# Substitutions in a minibinder against a bacterial S9 peptidase

The target is a bacterial peptidase S9 prolyl oligopeptidase catalytic domain-containing protein.

Target sequence: MIIANSIGAFFTMHVLSDMPIERAHFISPVVNMENLIINMMKKANVSENELRDKGEIDTPFGEKLSWKYLRYVREHPVRWAAPTHILYGAKDNLTSFKIISEFAHQIGATLTVMKNGEHRFHTEEQMRFLDNWLQSFTGSKLSVK

Starting minibinder: MLDPLMKRNRKYLKNESDGYSMEPPKSGFSVIIRAKNGKAKKIIEKFAKKVEKKFGLKPKVEKL

The predicted pose of the binder on its target:
């Protein structure tokens, strides 16, 4: 069983896709890394040609842009088949609702949306919602014989 | 995510097997893995090595 948030979910899906995983819980997952990188490039005023020519570019907000990384994510689409449950904050500024809902449908994951949730679940309300969400799976009732 | 919330959330993992977590030194993400028969350490160590090789990060691995 795996619990992963944000970019950790992206790494999980790329590295552990061939493993027998009983279930996964993704919190604010990064599911379209290409879109995230392109949006960071726009924020830093970096063109794709400039990134290709320089290879790597440091940004003023502490992130490093990498041409090899952008190429890698374009060339390696995620294949994820494990039973998966996603928690998504409606105010997430990294992944749109359209992107996460299409991804959840594509992989057959459940999608739970918190209206006041952000990319980082950090307020008392957000943390309580996250606790309740995780707890709802510990008592899951299946057709058990 | 190994912040106080993620550490508290490990209580919702009912298995008695070992669990391990991974986070990079300066990133705001975490991964928690629980496996049967004591396999979690091997799995998360391989995972961490592959993340380092493919993405250039040096994640921290901790026993829960």

The structures and binding effects we will see, however plausible, are computed rather than measured.

## Trial 1: Ser30Phe + Ile33Val

We begin on the binder's second strand, where Ser30 hydrogen-bonds through its backbone to target Asn5, and Ile33 grazes target Met1, Ile2 and Leu16. With Ser30Phe + Ile33Val, predicted binding is essentially unchanged. Phe30 keeps the hydrogen bonds and rests against target Ile3 and Asn5, while Val33 remains peripheral. The starting design stays as the parent, the best design so far, on which each trial builds.

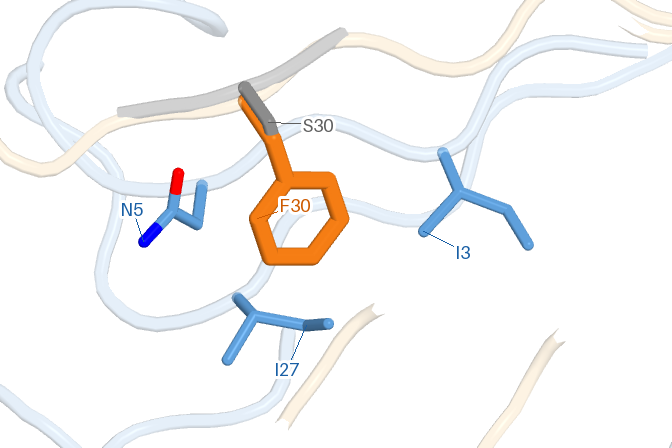
Ser30Phe beside target Ile3, Asn5 and Ile27, with the old side chain gray, the new one orange and target residues blue. The close-ups each come from a single predicted structure, whose polar contacts are dashed; a bond that most other predictions lack is treated as absent in the text.

## Trial 2: Asn9Phe + Glu16Phe

In the binder's first helix, Asn9 touches target Leu134, while Glu16, in a loop, has no lasting partner. Making both phenylalanine leaves the modelled interaction about as strong as the parent's. Phe9 reaches target Ile3, Ile27 and Leu134, and Phe16 finds nothing. Covering more of this hydrophobic patch evidently does not guarantee a gain.

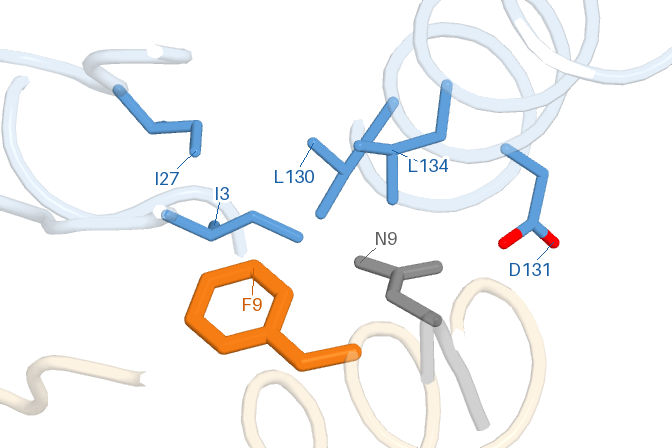
Asn9Phe among target Ile3, Ile27 and Leu134.

## Trial 3: Tyr12Leu + Phe29His + Lys50Val

Binder Tyr12 lies against target Asp131, Leu134 and Gln135. Binder Phe29 covers target Asn5, Ile7, Gly8 and Phe11, and binder Lys50 meets target Val15. The three substitutions are predicted to make little difference. Leu12 only brushes target Asp131, His29 keeps just target Ile7, and Val50 holds the existing contact. A new salt bridge from binder Lys26 to target Glu63 may offset the lost packing.

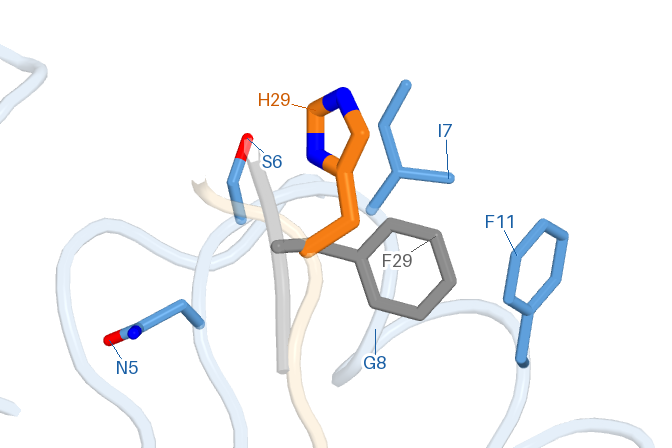
Phe29His near target Asn5, Ile7, Gly8 and Phe11.

## Trial 4: Leu13Tyr + Phe29Met

Here the binder's Phe29 ring gives way to methionine, and its Leu13, which touches target Met1 and Ile3, becomes tyrosine. Predicted binding stays level with the parent's. Tyr13 keeps both partners, whereas Met29 retains only target Ile7. The ring at position 29 therefore seems dispensable, at least in this combination.

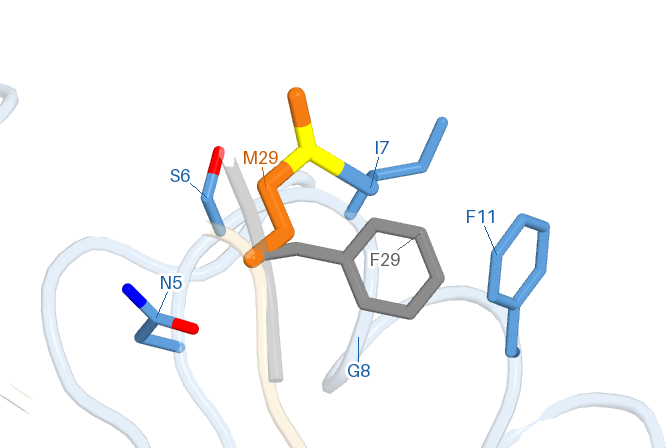
Phe29Met alongside target Asn5, Ile7, Gly8 and Phe11.

## Trial 5: Lys14Ser + Arg34Lys

Binder Lys14 sits in a loop without a steady partner, and binder Arg34 pairs its backbone with that of target Met1. Lys14Ser + Arg34Lys has no clear effect on the modelled interaction. Lys34 preserves the hydrogen bond and also leans on target Met1. Exchanging one long, positive side chain for another probably changes little here.

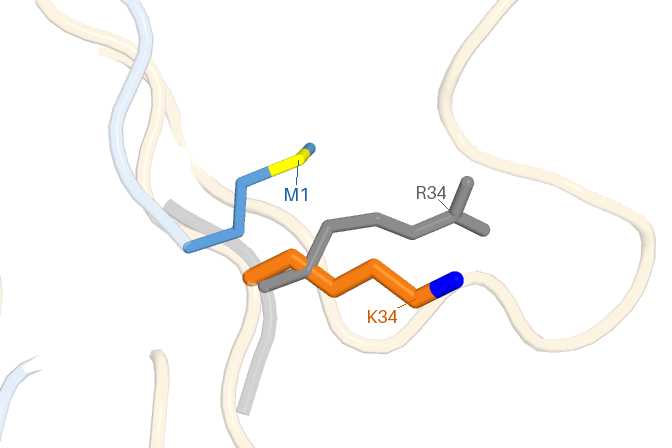
Arg34Lys next to target Met1.

## Trial 6: Phe29Trp + Phe55Leu

Both of these binder phenylalanines touch target Phe11, and Phe55, in the second helix, also meets target Phe10, Tyr69 and Tyr72. Enlarging one and shrinking the other leaves the predicted stability of the complex much the same. Trp29 keeps the old ring's partners, but Leu55 reaches only target Phe11. The contacts do not explain why that loss is tolerated.

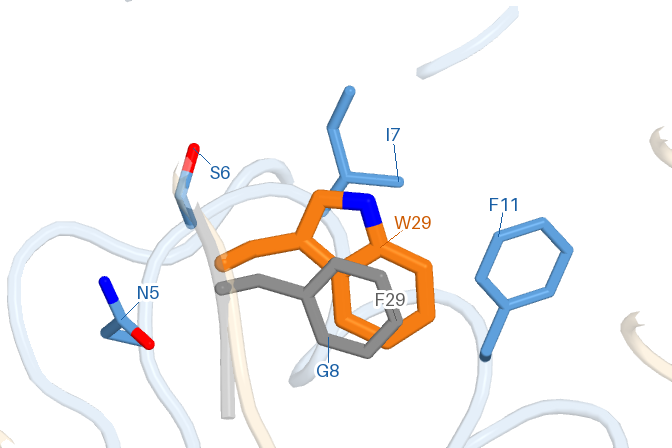
Phe29Trp with target Asn5, Ile7, Gly8 and Phe11.

## Trial 7: Gly19Val + Ser30Phe + Ile33Val

We return to the pair from trial 1, along target Met1 to Asn5, and add a substitution at Gly19, a residue of the binder's first strand with no steady target contact. This combination is predicted to improve binding, and it becomes the parent.

Phe30 again keeps its backbone bonds to target Asn5, Val33 stays marginal, and Val19 does not engage the target. Since the pair alone was neutral, Gly19Val appears to make the difference in this setting. Valine suits a strand better than flexible glycine does, so it may steady the binder's fold.

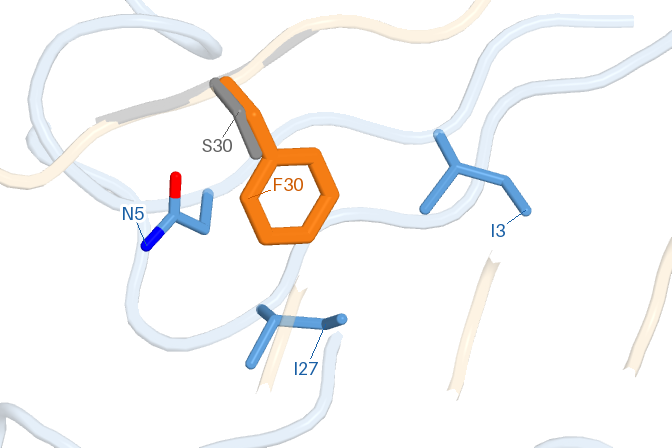
Ser30Phe near target Ile3, Asn5 and Ile27.

## Trial 8: Arg8Leu + Phe30Pro + Val31Phe

Binder Arg8 touches target Met127 and forms a salt bridge with target Asp131. On the binder's strand, Phe30 pairs with target Asn5, and Val31 fits against target Ala4 and Gly8. With these substitutions, the modelled interaction gets weaker.

The binder shifts. Leu8 keeps packing but cannot form the salt bridge, Pro30 loses contact, and Phe31 moves to target Ile7 and Phe11. The backbone bond from binder Ile32 to target Ile3 also goes. Proline has no amide hydrogen and plausibly disrupts strand pairing, though any of the three could contribute.

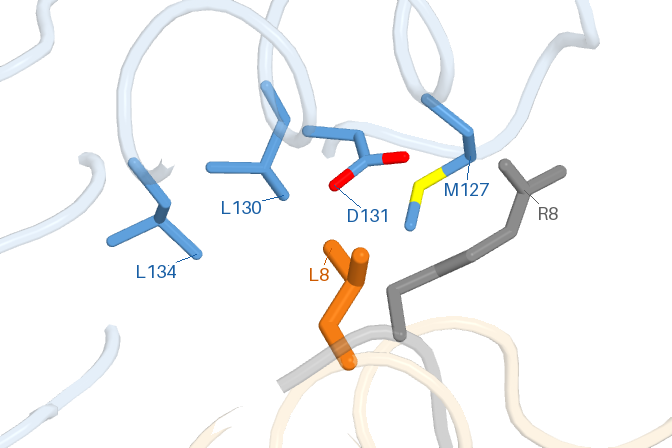
Arg8Leu facing target Met127, Leu130, Asp131 and Leu134.

## Trial 9: Asn9Leu + Phe47Leu

In the parent, Asn9 touches target Ile3, and Phe47, in the second helix, contacts target Phe11, Thr12, Val15 and Leu16. Leucine at both positions is predicted to strengthen binding, and both are carried forward. Leu9 spans target Ile3 and Leu134, while Leu47 retains target Phe11 and Val15. Leucine may suit the nonpolar patch at position 9 better than polar asparagine or bulky phenylalanine, but we cannot separate the two substitutions.

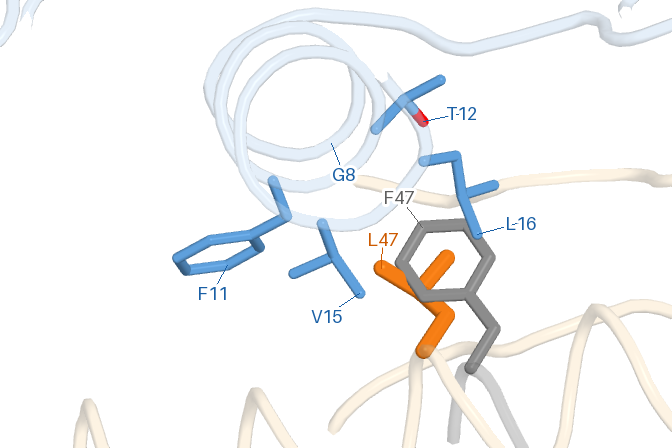
Phe47Leu beside target Phe11, Thr12, Val15 and Leu16.

## Trial 10: Pro24Asn + Arg34Val

Pro24, in the binder's first strand, has no steady target partner. Binder Arg34 hydrogen-bonds to and rests on target Met1, with target Arg23 nearby. Pro24Asn + Arg34Val is predicted to stabilize the complex greatly, giving us a new parent.

Val34 keeps both interactions with target Met1, and Asn24 makes no lasting contact. A likely reason is relief of repulsion from target Arg23, consistent with the neutral result for lysine, which kept the charge. Removing proline from a strand may also help the fold.

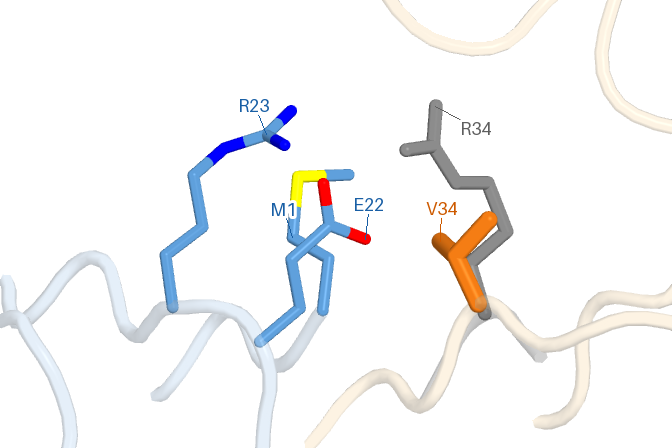
Arg34Val with target Met1, Glu22 and Arg23.

## Trial 11: Val51Asp + Lys54Asn

On the binder's second helix, Val51 touches target Phe11 and Lys54 lies along target Tyr72. Replacing them is predicted to impair binding, so the parent stands. Asp51 still meets target Phe11, but Asn54 loses its partner, and binder Leu57 lets go of target Phe11. A carboxylate against an aromatic face is probably costly, and the shorter residue at 54 may add to the loss.

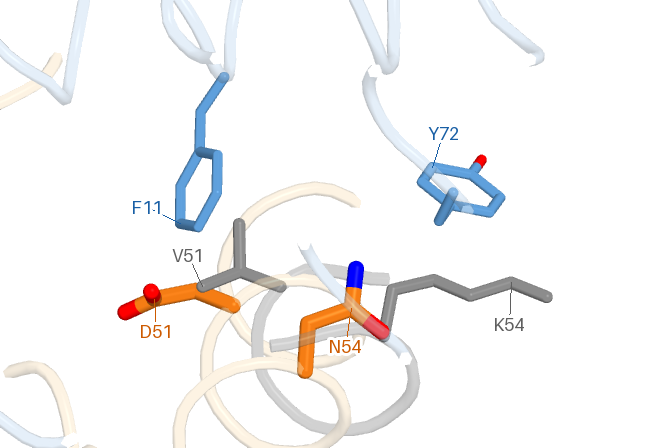
Val51Asp + Lys54Asn opposite target Phe11 and Tyr72.

## Trial 12: Leu9Arg + Ile32His

Binder Leu9 bridges target Ile3 and Leu134, and binder Ile32 shares a backbone hydrogen bond with target Ile3. After Leu9Arg + Ile32His, the modelled interaction gets far weaker. His32 keeps that bond and adds contact with the same residue, whereas Arg9 has no stable partner. Placing a charge at a hydrophobic patch looks like the main problem, although the histidine may share the cost.

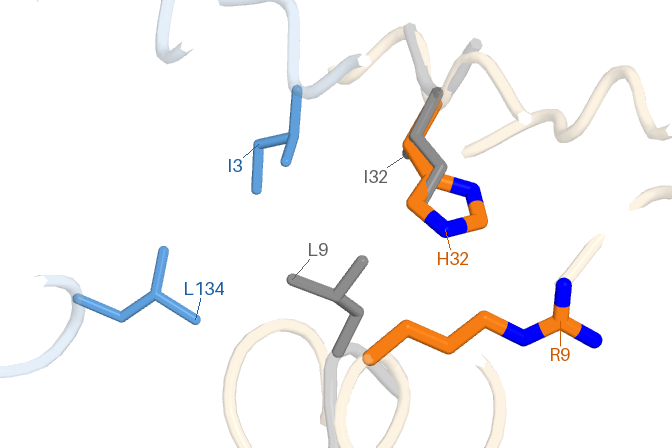
Leu9Arg + Ile32His around target Ile3 and Leu134.

## Trial 13: Phe30Ile + Phe55Asn

The parent's Phe30 lies over target Ile3, Ala4 and Asn5, and its Phe55 sits among target Phe10, Phe11, His14, Tyr69 and Tyr72. Replacing both rings hardly alters predicted binding, and the parent is retained. Ile30 loses the packing but keeps the backbone bonds. Asn55 touches target Phe11 and Tyr69 and hydrogen-bonds to the latter, which may compensate.

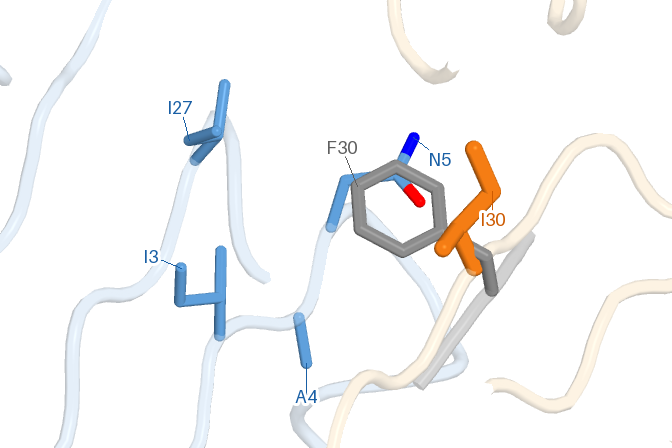
Phe30Ile by target Ile3, Ala4, Asn5 and Ile27.

## Trial 14: Leu5Met + Lys46Trp

Binder Leu5 contacts target Ile27 and Leu130, and binder Lys46 contacts target Val15. With methionine and tryptophan in their places, the complex is predicted to be about as stable as before. Met5 keeps the same partners, as we might expect of another flexible nonpolar residue. Trp46 merely skims target Val15 and Leu16, and neither substitution is kept.

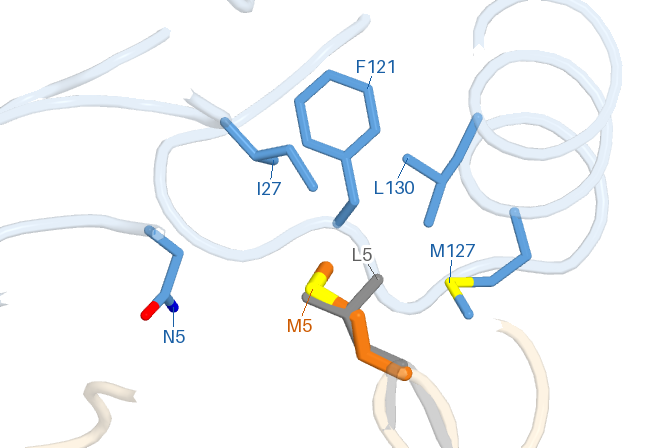
Leu5Met amid target Ile27, Phe121, Met127 and Leu130.

## Trial 15: Leu5Phe + Phe30Tyr

Now binder Leu5, against target Ile27 and Leu130, becomes aromatic, and binder Phe30, over target Ile3 to Asn5, gains a hydroxyl. The pair is predicted to weaken binding. Phe5 trades target Ile27 for Leu134, and Tyr30 keeps its backbone bonds but loses target Ile3. Binder Leu9, Tyr12 and Leu13 also lose contacts, suggesting that the added bulk unsettles the first helix.

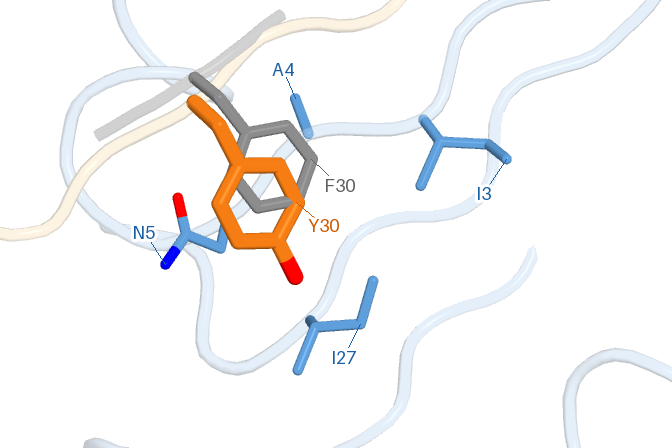
Phe30Tyr next to target Ile3, Ala4, Asn5 and Ile27.

## Trial 16: Phe29Asn + Val51Ile

Binder Phe29 covers target Ile7, Gly8 and Phe11, and binder Val51 touches that same Phe11. These substitutions are predicted to destabilize the complex. Asn29 gives up the packing for a hydrogen bond to target Arg120, while Ile51 keeps its contact. A small polar residue may cover this surface too poorly, since the tolerated histidine and methionine at least held target Ile7. Crowding by Ile51 is also possible.

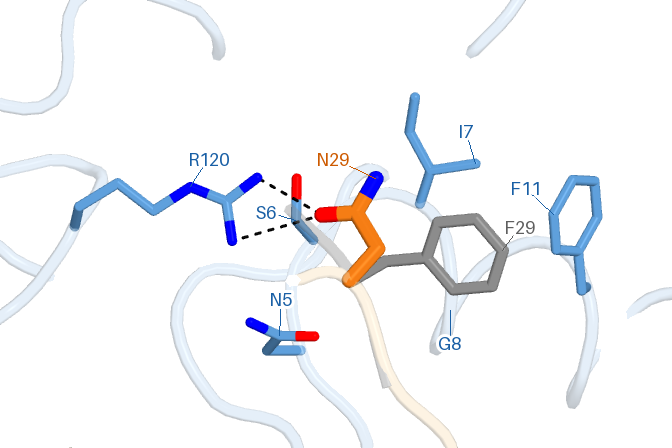
Phe29Asn with target Ile7, Gly8, Phe11 and Arg120.

## Asn9Leu + Gly19Val + Pro24Asn + Ser30Phe + Ile33Val + Arg34Val + Phe47Leu

The best design overall comes from trial 10 and includes the substitutions of trials 7 and 9. It is predicted to bind far more strongly than the starting design.

Final minibinder: MLDPLMKRLRKYLKNESDVYSMENPKSGFFVIVVAKNGKAKKIIEKLAKKVEKKFGLKPKVEKL

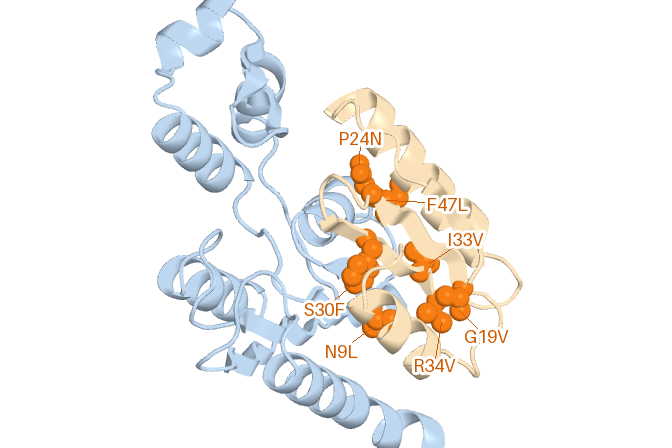
The whole final complex, with the target pale blue, the binder pale orange and side chains that differ from the start as orange spheres.

## What this target wants from a binder

The predictions favor a strand whose positions 30, 32 and 34 pair with the backbone of target Asn5, Ile3 and Met1. Position 30 accepts several side chains, and 34 seems best uncharged, given nearby target Arg23.

On the binder's first helix, they favor aliphatic residues at 5 and 9, facing target Ile3, Ile27, Leu130 and Leu134, with binder Arg8 bridging to target Asp131. Around target Gly8, Phe11 and Val15, they favor a sizeable, mostly nonpolar side chain at binder position 29, valine at 31 and 51, and leucine at 47. Position 55 is more forgiving than its extensive contacts suggest, and valine at 19 appears to help from outside the interface.

The changes to avoid, each seen only in combination, are charge at 9 or 51, proline in the pairing strand, asparagine at 29, and bulky rings at 5 or 31.